A nanobody against the gene transfer agent NlpC/P60 family peptidase (ORFG14) of Sporomusa ovata

Target sequence: MIGEKIVVEAREWVGTKWQHQASLKGVATDCVGLIRGVYTTVTGRPVESDTDYHRMPVPGREKRLQEELSNYAAMVEIANRQPGDVLLFSFSNGTSNHVGIYAGEDRFIHAWADVHKVVEMPLSPAWLRSLRNVFRIPEAD

Starting nanobody, numbered sequentially along the chain: QVQLQESGGGLVQAGGSLRLSCAASGNTRSVKVMGWYRQAPGKEREFVAAISWGGSTTYADSVKGRFTISRDNAKNTVYLQMNSLKPEDTAVYYCASGNGSYWGQGTQVTVSS

The two are predicted to dock like this:
């Protein structure tokens, strides 16, 4: 199942240094870069063309995050989250967004700026309160 | 702006089949992942199936093996073939974009025992 492959790949990113707008396993990534890098590796598909990526200016990146997820995944119920699903967290009345990968057993993997790297950690009650949406990536060949 | 219109719902006996269609119009280039959701009376809306522009699919566990999602990108239309229908499949079925920004009006599917 693609979800299991996504978790296996995401775990290889654990320890990758946090850096804004990066997506290089073992070197640097941010929260969106982790999702994009894992997606590309697991599916063999590019996330977007270079022109598509460059058409979106840096300001407003948190609002674009949900829009970019719609290009690759479908919303599912939070209660039915499964390993490999993308978790969308919202803070500050939706003006600050964050993403991670659900690893199963109430754990998730994300690039966390506060700790400067990709970590796997419990999906604590505080994180659950901020969890807004869950997105599932369709199967790839 | 994208408009979505479902069709193909109806009354069917358990074990029967129906095919739903979702026609998309407007700025359809912005809608790459499309899905089907359903809502039974008194229940929360639930995910049924989704398909990417390239044809990759995902299904809720409750419908795997019985439902098939497909799309015709030239017609901007997404289909849900529903086989081996059960009374618990009774719901209003909605076509939606993957991020939930655009929704159809829904089509009723009723499966009698």
């Amino acid at each position: 199942m693609i979800g299991e492959k996504i978790v296996v790949e995401a775990r290889e990113w654990v320890g990758t240094k946090w850096q804004h707008q990066a997506s290089l396993k073992g070197v640097a990534t941010d929260c969106v870069g982790l999702i994009r890098g894992v997606y590309t590796t697991v599916t063999g598909r590019p996330v977007e063309s270079d022109t598509d990526y460059h058409r979106m200016p840096v300001p407003g990146r948190e609002k674009r995050l949900q829009e970019e997820l719609s290009n690759y995944a479908a919303m599912v119920e939070i209660a039915n989250r499964q390993p490999g699903d993308v978790l969308l967290f919202s803070f500050s009345n939706g003006t600050s967004n964050h993403v991670g990968i659900y690893a199963g057993e109430d754990r998730f993997i994300h690039a966390w700026a506060d700790v400067h790297k990709v970590v796997e950690m419990p999906l604590s009650p505080a994180w659950l309160r901020s969890l807004r949406n869950v997105f599932r990536i369709p199967e790839a060949d | 702006q994208v408009q979505l219109q479902e069709s193909g719902g109806g009354l069917v006996q358990a074990g029967g089949s129906l095919r739903l269609s979702c026609a998309a119009s407007g700025n359809t280039r912005s809608v790459k992942v499309m899905g089907w959701y359903r809502q039974a009376p008194g229940k929360e809306r639930e995910f049924v199936a989704a398909i990417s522009w390239g044809g990759s699919t995902t299904y809720a566990d409750s419908v795997k093996g019985r439902f098939t999602i497909s799309r015709d990108n030239a017609k901007n239309t997404v289909y849900l073939q529903m086989n081996s229908l059960k009374p618990e499949d009774t719901a209003v079925y909605y076509c939606a974009s993957g991020n939930g920004s655009y929704w159809g009006q829904g089509t009723q599917v009723t499966v009698s025992s």

All structures and binding effects described here were computed rather than measured.

Mutant 1. Applied to the starting nanobody, G54→S and G100→L disfavored predicted binding. Neither glycine had contributed much: G54 in CDR2 had no consistent partner, and G100 in CDR3 only grazed target M75. The mutant could not be placed reliably on the target, and the old contacts did not explain why. The starting design remained the current lead.

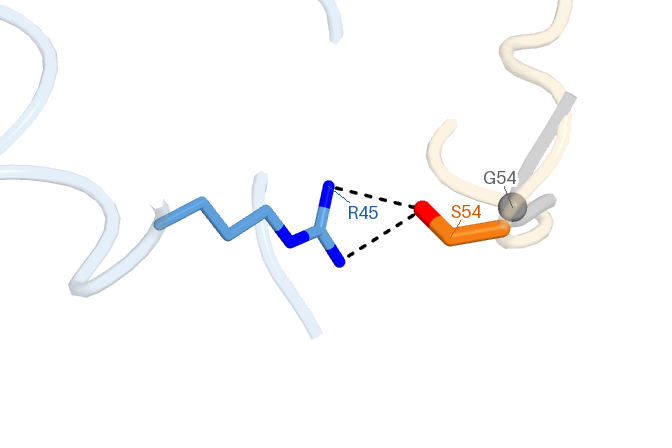
Binder replacement G54→S near target R45, with the old side chain in gray, the new one in orange and the target in blue. In every panel, a dashed line is a polar contact in that particular model; some don't hold up in repeat predictions, and the text doesn't count them.

Mutant 2. Introducing K32→N and S56→D gave a steep decline in predicted binding and left the binding mode uncertain. K32 in CDR1 had rested against target N71, while S56 in CDR2 had lain along target P138, E139 and A140, hydrogen-bonding to the E139 backbone. An aspartate may have been repelled by this acidic tail, although either replacement could have been responsible.

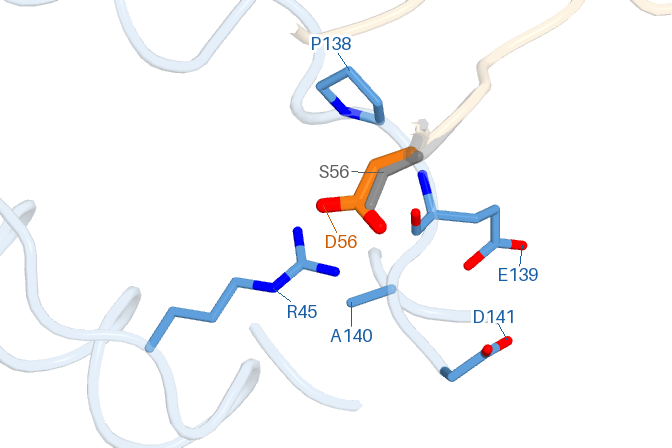
S56→D, overlaid on the earlier design's pose, with target R45 and P138 to D141.

Mutant 3. Modeling suggested that, upon G54→S and S56→G, the binder gained affinity for the target. S54 formed a hydrogen bond to target R45. G56 gave up the serine's hydrogen bond and only brushed the tail, and binder V33 lost contact with target N71. The new bond, the flexibility of glycine, or both may have outweighed these losses. This mutant became the current lead.

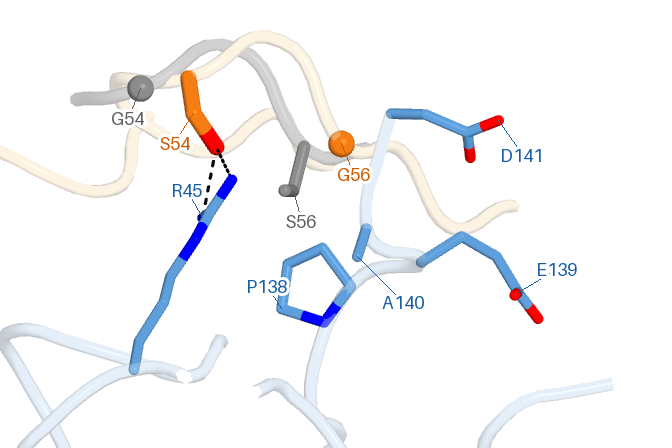
S56→G and G54→S with target R45 and P138 to D141.

Mutant 4. Relative to the current lead, V33→F and N99→Q seemed to strongly disfavor formation of the modeled complex. V33 in CDR1 had nestled against target Y72, A73 and A74, and N99 in CDR3 against S70 in a target helix. No dependable arrangement emerged for the mutant. A phenyl ring may have been too large for the valine's site, but its effect could not be separated from that of the longer amide.

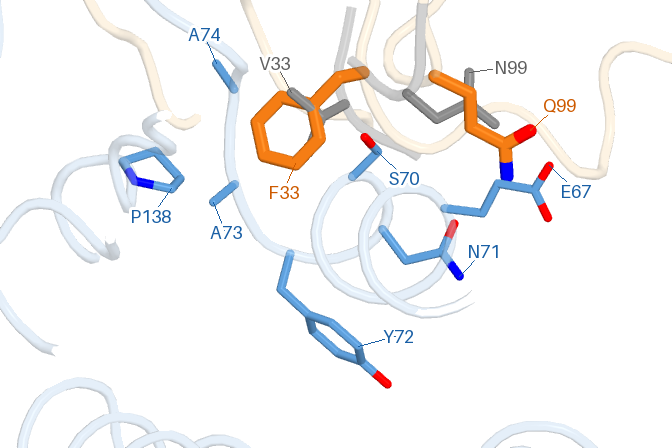
V33→F and N99→Q with target E67, S70 to A74 and P138.

Mutant 5. Due to K32→P and G100→L, the predicted interaction was reinforced. Proline kept the contact with target N71 but forfeited a salt bridge that K32 had made with target E48 in the current lead. L100 settled against target M75, and binder V33 picked up target S70. Leucine against methionine plausibly buried nonpolar surface, while proline may have stiffened CDR1. Both replacements were carried forward. S54 and L100, unfavorable together in mutant 1, now shared the current lead, suggesting that their value depended on the surrounding sequence.

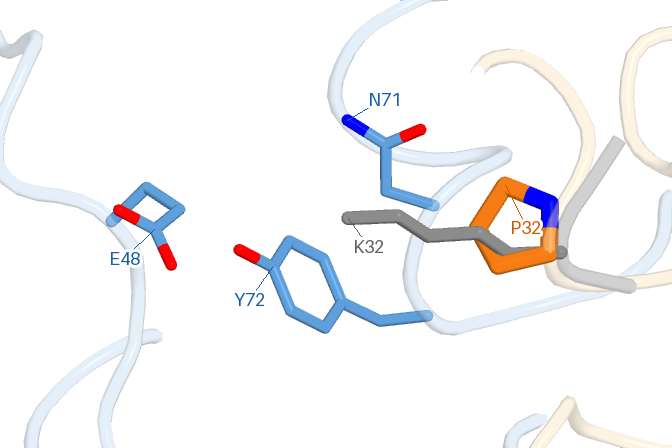
K32→P with target E48, N71 and Y72.

Mutant 6. Applied to the current lead, G56→Q and T58→Y heavily disfavored predicted binding. G56 had made a backbone hydrogen bond to target D141, and T58, also in CDR2, had leaned on target R136 and P138. Enlarging both residues may have crowded the tail, though the mutant's placement was too uncertain to show this.

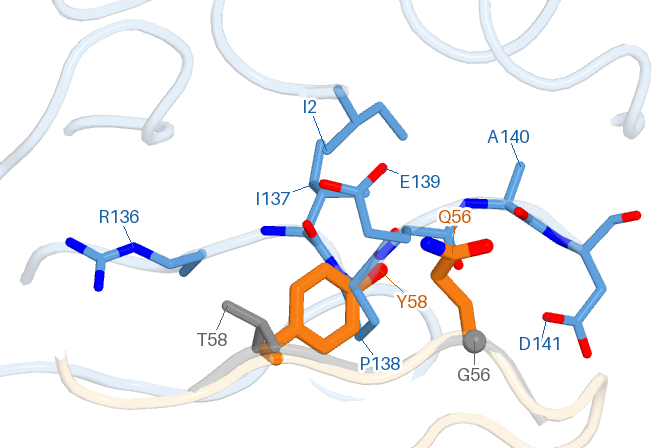
T58→Y and G56→Q, overlaid on the earlier design's pose, with target I2 and R136 to D141.

Mutant 7. Introducing S54→D and T57→H brought a large decline in computed binding. D54 exchanged the serine's hydrogen bond for packing and a salt bridge with target R45, and H57 in CDR2 preserved the threonine's main-chain hydrogen bond with the backbone of target E139. These apparently favorable contacts did not account for the loss.

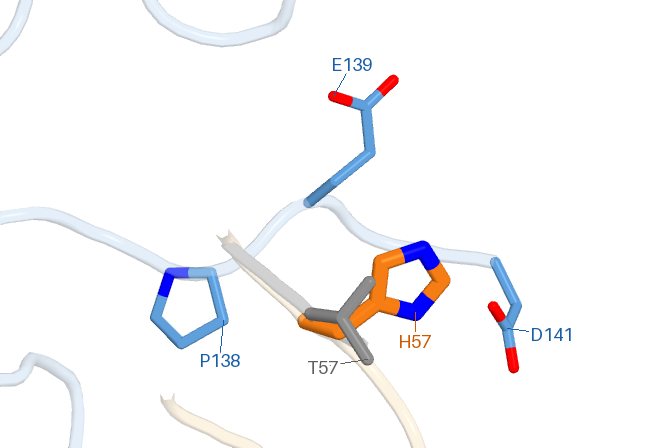
T57→H with target P138, E139 and D141.

Mutant 8. Modeling suggested that, upon V33→R and L100→V, the binder lost much of its affinity, and no well-defined complex was found. V33 had touched every target residue from S70 to A74, an uncharged stretch that probably had little room for a long, charged arginine. The shorter V100 may also have reached target M75 less well than leucine did.

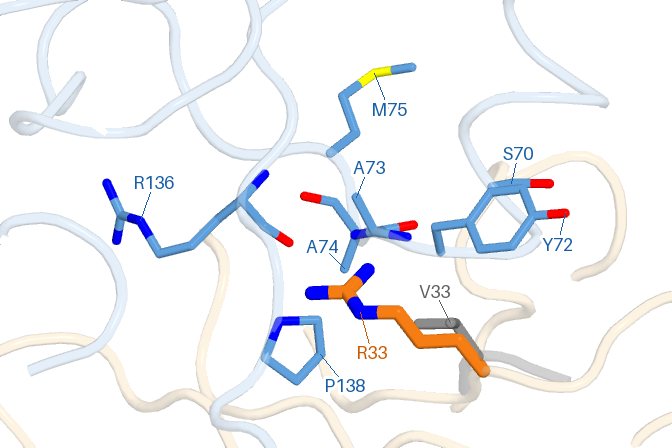
V33→R, overlaid on the earlier design's pose, with target S70, Y72 to M75, R136 and P138.

Mutant 9. Relative to the current lead, S54→W and T57→N seemed to disfavor complex formation in the prediction. W54 lay against target R45 without the serine's hydrogen bond, N57 kept the backbone pairing with target E139, and binder V33 lost target S70. Because that pairing survived, any cost at position 57 may have come from losing the β-branched threonine, which tends to favor an extended backbone. The tryptophan could equally have been responsible.

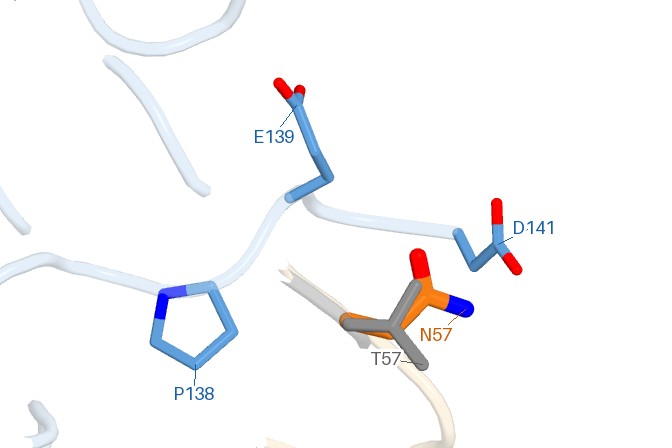
T57→N with target P138, E139 and D141.

Mutant 10. Due to V33→L and L100→S, the predicted interaction was severely undermined, leaving no trustworthy docking geometry. Leucine retained the nonpolar character of V33, but its size and branching may have fitted target S70 to A74 poorly. Serine, small and polar, offered little to replace the leucine surface that had met target M75.

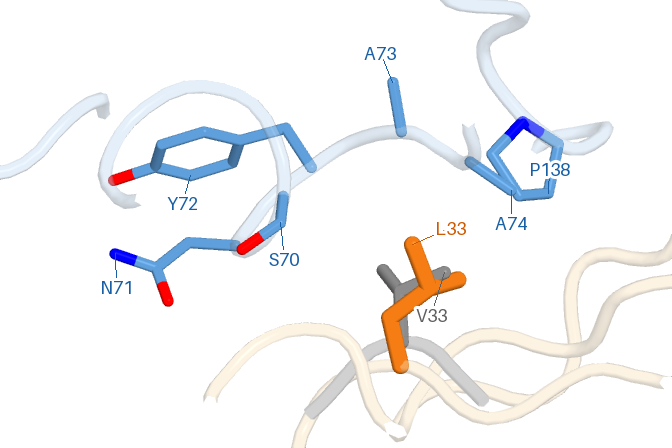
V33→L, overlaid on the earlier design's pose, with target S70 to A74 and P138.

Mutant 11. Applied to the current lead, T57→I and G98→P strongly disfavored computed binding, and the mutant had no clear orientation on the target. Both original residues had made backbone-to-backbone hydrogen bonds, T57 with target E139 and G98 in CDR3 with target M75. Proline lacks an amide hydrogen and restricts the main chain, so it may have disrupted the latter bond, although the isoleucine could also have contributed.

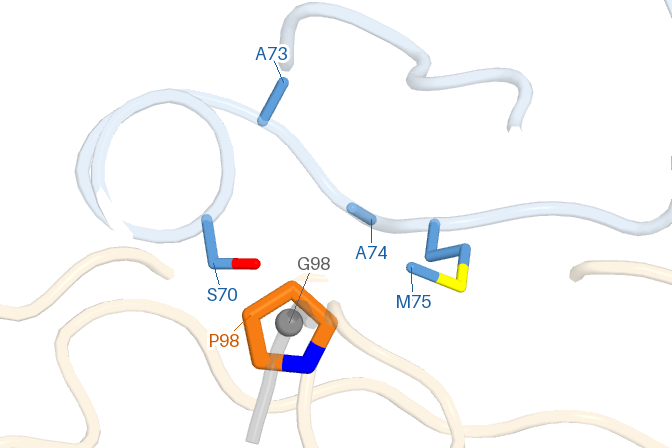
G98→P with target S70, A73, A74 and M75.

Mutant 12. Introducing W53→R and S54→Y yielded an improvement in predicted binding. W53 in CDR2 had lacked a regular partner, whereas R53 formed a salt bridge with target E48, the carboxylate once paired with binder K32. Y54 traded the serine's hydrogen bond for packing against target R45, and binder N99 gained contact with target F135. Charge pairing and an aromatic ring beside the target's arginine may both have helped. This mutant became the current lead.

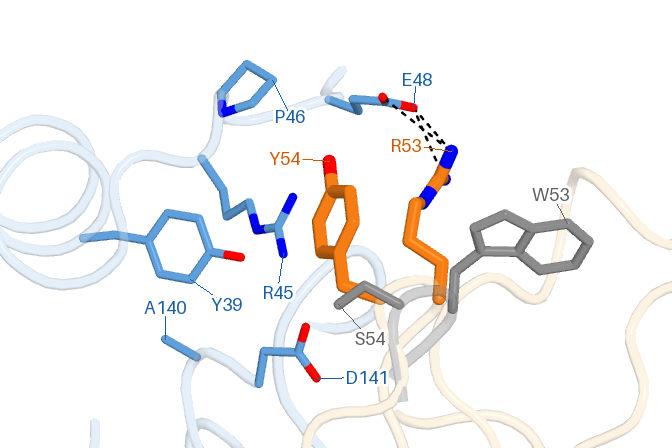
S54→Y and W53→R with target Y39, R45, P46, E48, A140 and D141.

Mutant 13. Modeling suggested that, upon R53→K and G56→S, the binder lost a great deal of affinity. K53 maintained the salt bridge with target E48. Where glycine had only skimmed the tail, S56 contacted target P138 and E139 and hydrogen-bonded to target R45 and the E139 backbone. Binder N99 lost target F135, but the contacts hardly explained so large a decline. Together with mutant 3, the result suggested a preference for glycine at position 56, though neither mutant isolated it.

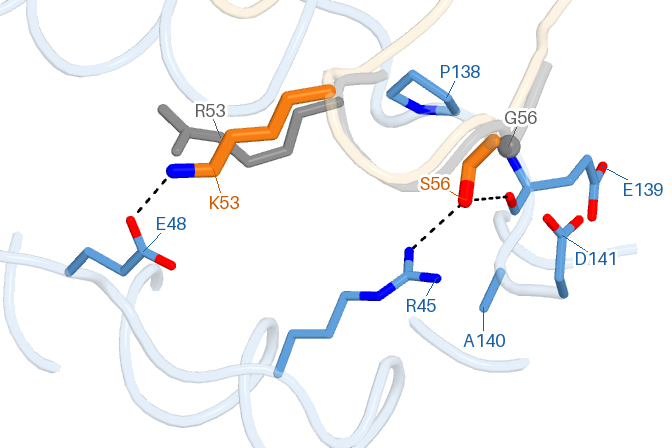
G56→S and R53→K with target R45, E48 and P138 to D141.

Mutant 14. Relative to the current lead, A50→I and T57→N seemed to greatly disfavor formation of the modeled complex, whose geometry became uncertain. A50 in CDR2 had lightly touched target A74, and isoleucine may have overfilled that gap. N57 had preserved the backbone bond to target E139 in mutant 9, but that mutant had also declined, so neither replacement could be ruled out.

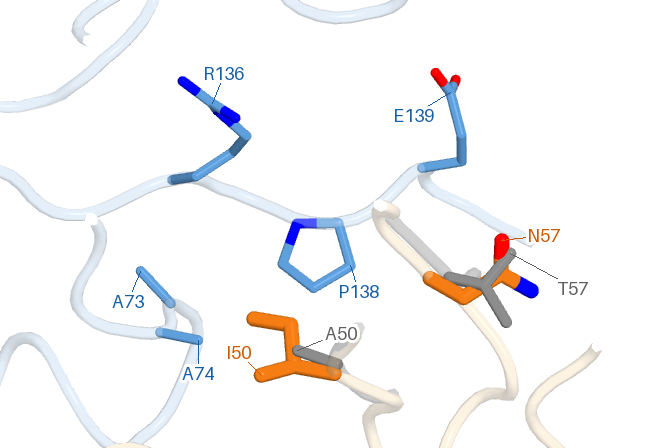
A50→I and T57→N, overlaid on the earlier design's pose, with target A73, A74, R136, P138 and E139.

Mutant 15. Due to S52→Y and G56→R, the predicted interaction was badly undermined, and no reliable complex emerged. S52 in CDR2 had sat against target P138, with G56 just reaching target P138 to D141. Although arginine complemented the tail's negative charge, the added bulk at one or both positions may have prevented a close approach.

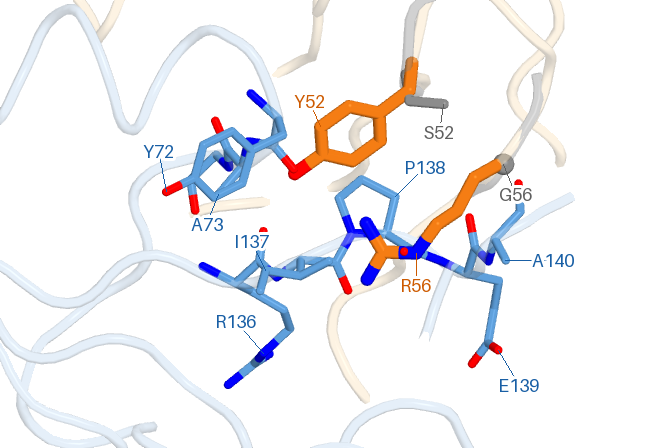
G56→R and S52→Y, overlaid on the earlier design's pose, with target Y72 to A74 and R136 to A140.

The best design overall was mutant 12, which differed from the start by K32→P, W53→R, G54→Y, S56→G and G100→L. It was predicted to bind far better than the starting nanobody, and its interface was modeled with confidence.

Final sequence: QVQLQESGGGLVQAGGSLRLSCAASGNTRSVPVMGWYRQAPGKEREFVAAISRYGGTTYADSVKGRFTISRDNAKNTVYLQMNSLKPEDTAVYYCASGNLSYWGQGTQVTVSS

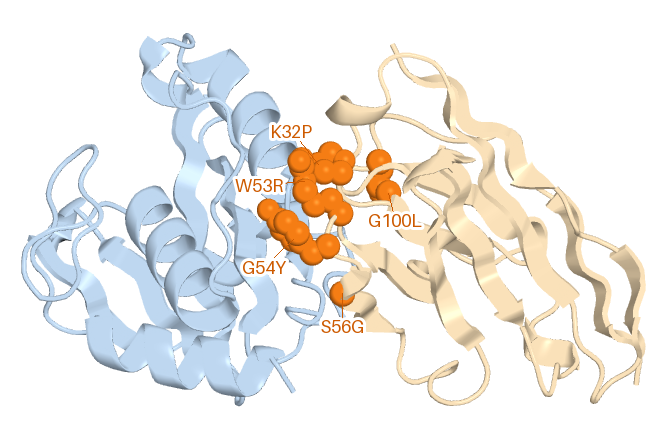
The whole final complex, with the target in pale blue, the binder in pale orange and the side chains that differ from the start as orange spheres.

The predictions favored a binder anchored by two backbone pairings, G98 with target M75 and T57 with target E139. Around the first, they favored largely nonpolar packing: compact P32 and V33 along target S70 to A74, L100 and framework Y37 on target M75, and framework F47 on target V76. Polar residues completed this face, with N99 against target Q66, S70 and F135, and framework D61 hydrogen-bonded to target Q82. In CDR2, the preferred combination was arginine at 53 for target E48, tyrosine at 54 for target R45, and the small residues S52, G56, T57 and T58 along the target's tail.

Because replacements came in pairs, what to avoid at any one position remained an inference. The predictions went against mutants with larger side chains at binder positions 33, 50, 52, 56 or 58, a substitute for T57, proline at 98, or valine or serine in place of L100. Additional hydrogen bonds and salt bridges did not by themselves ensure better predicted binding.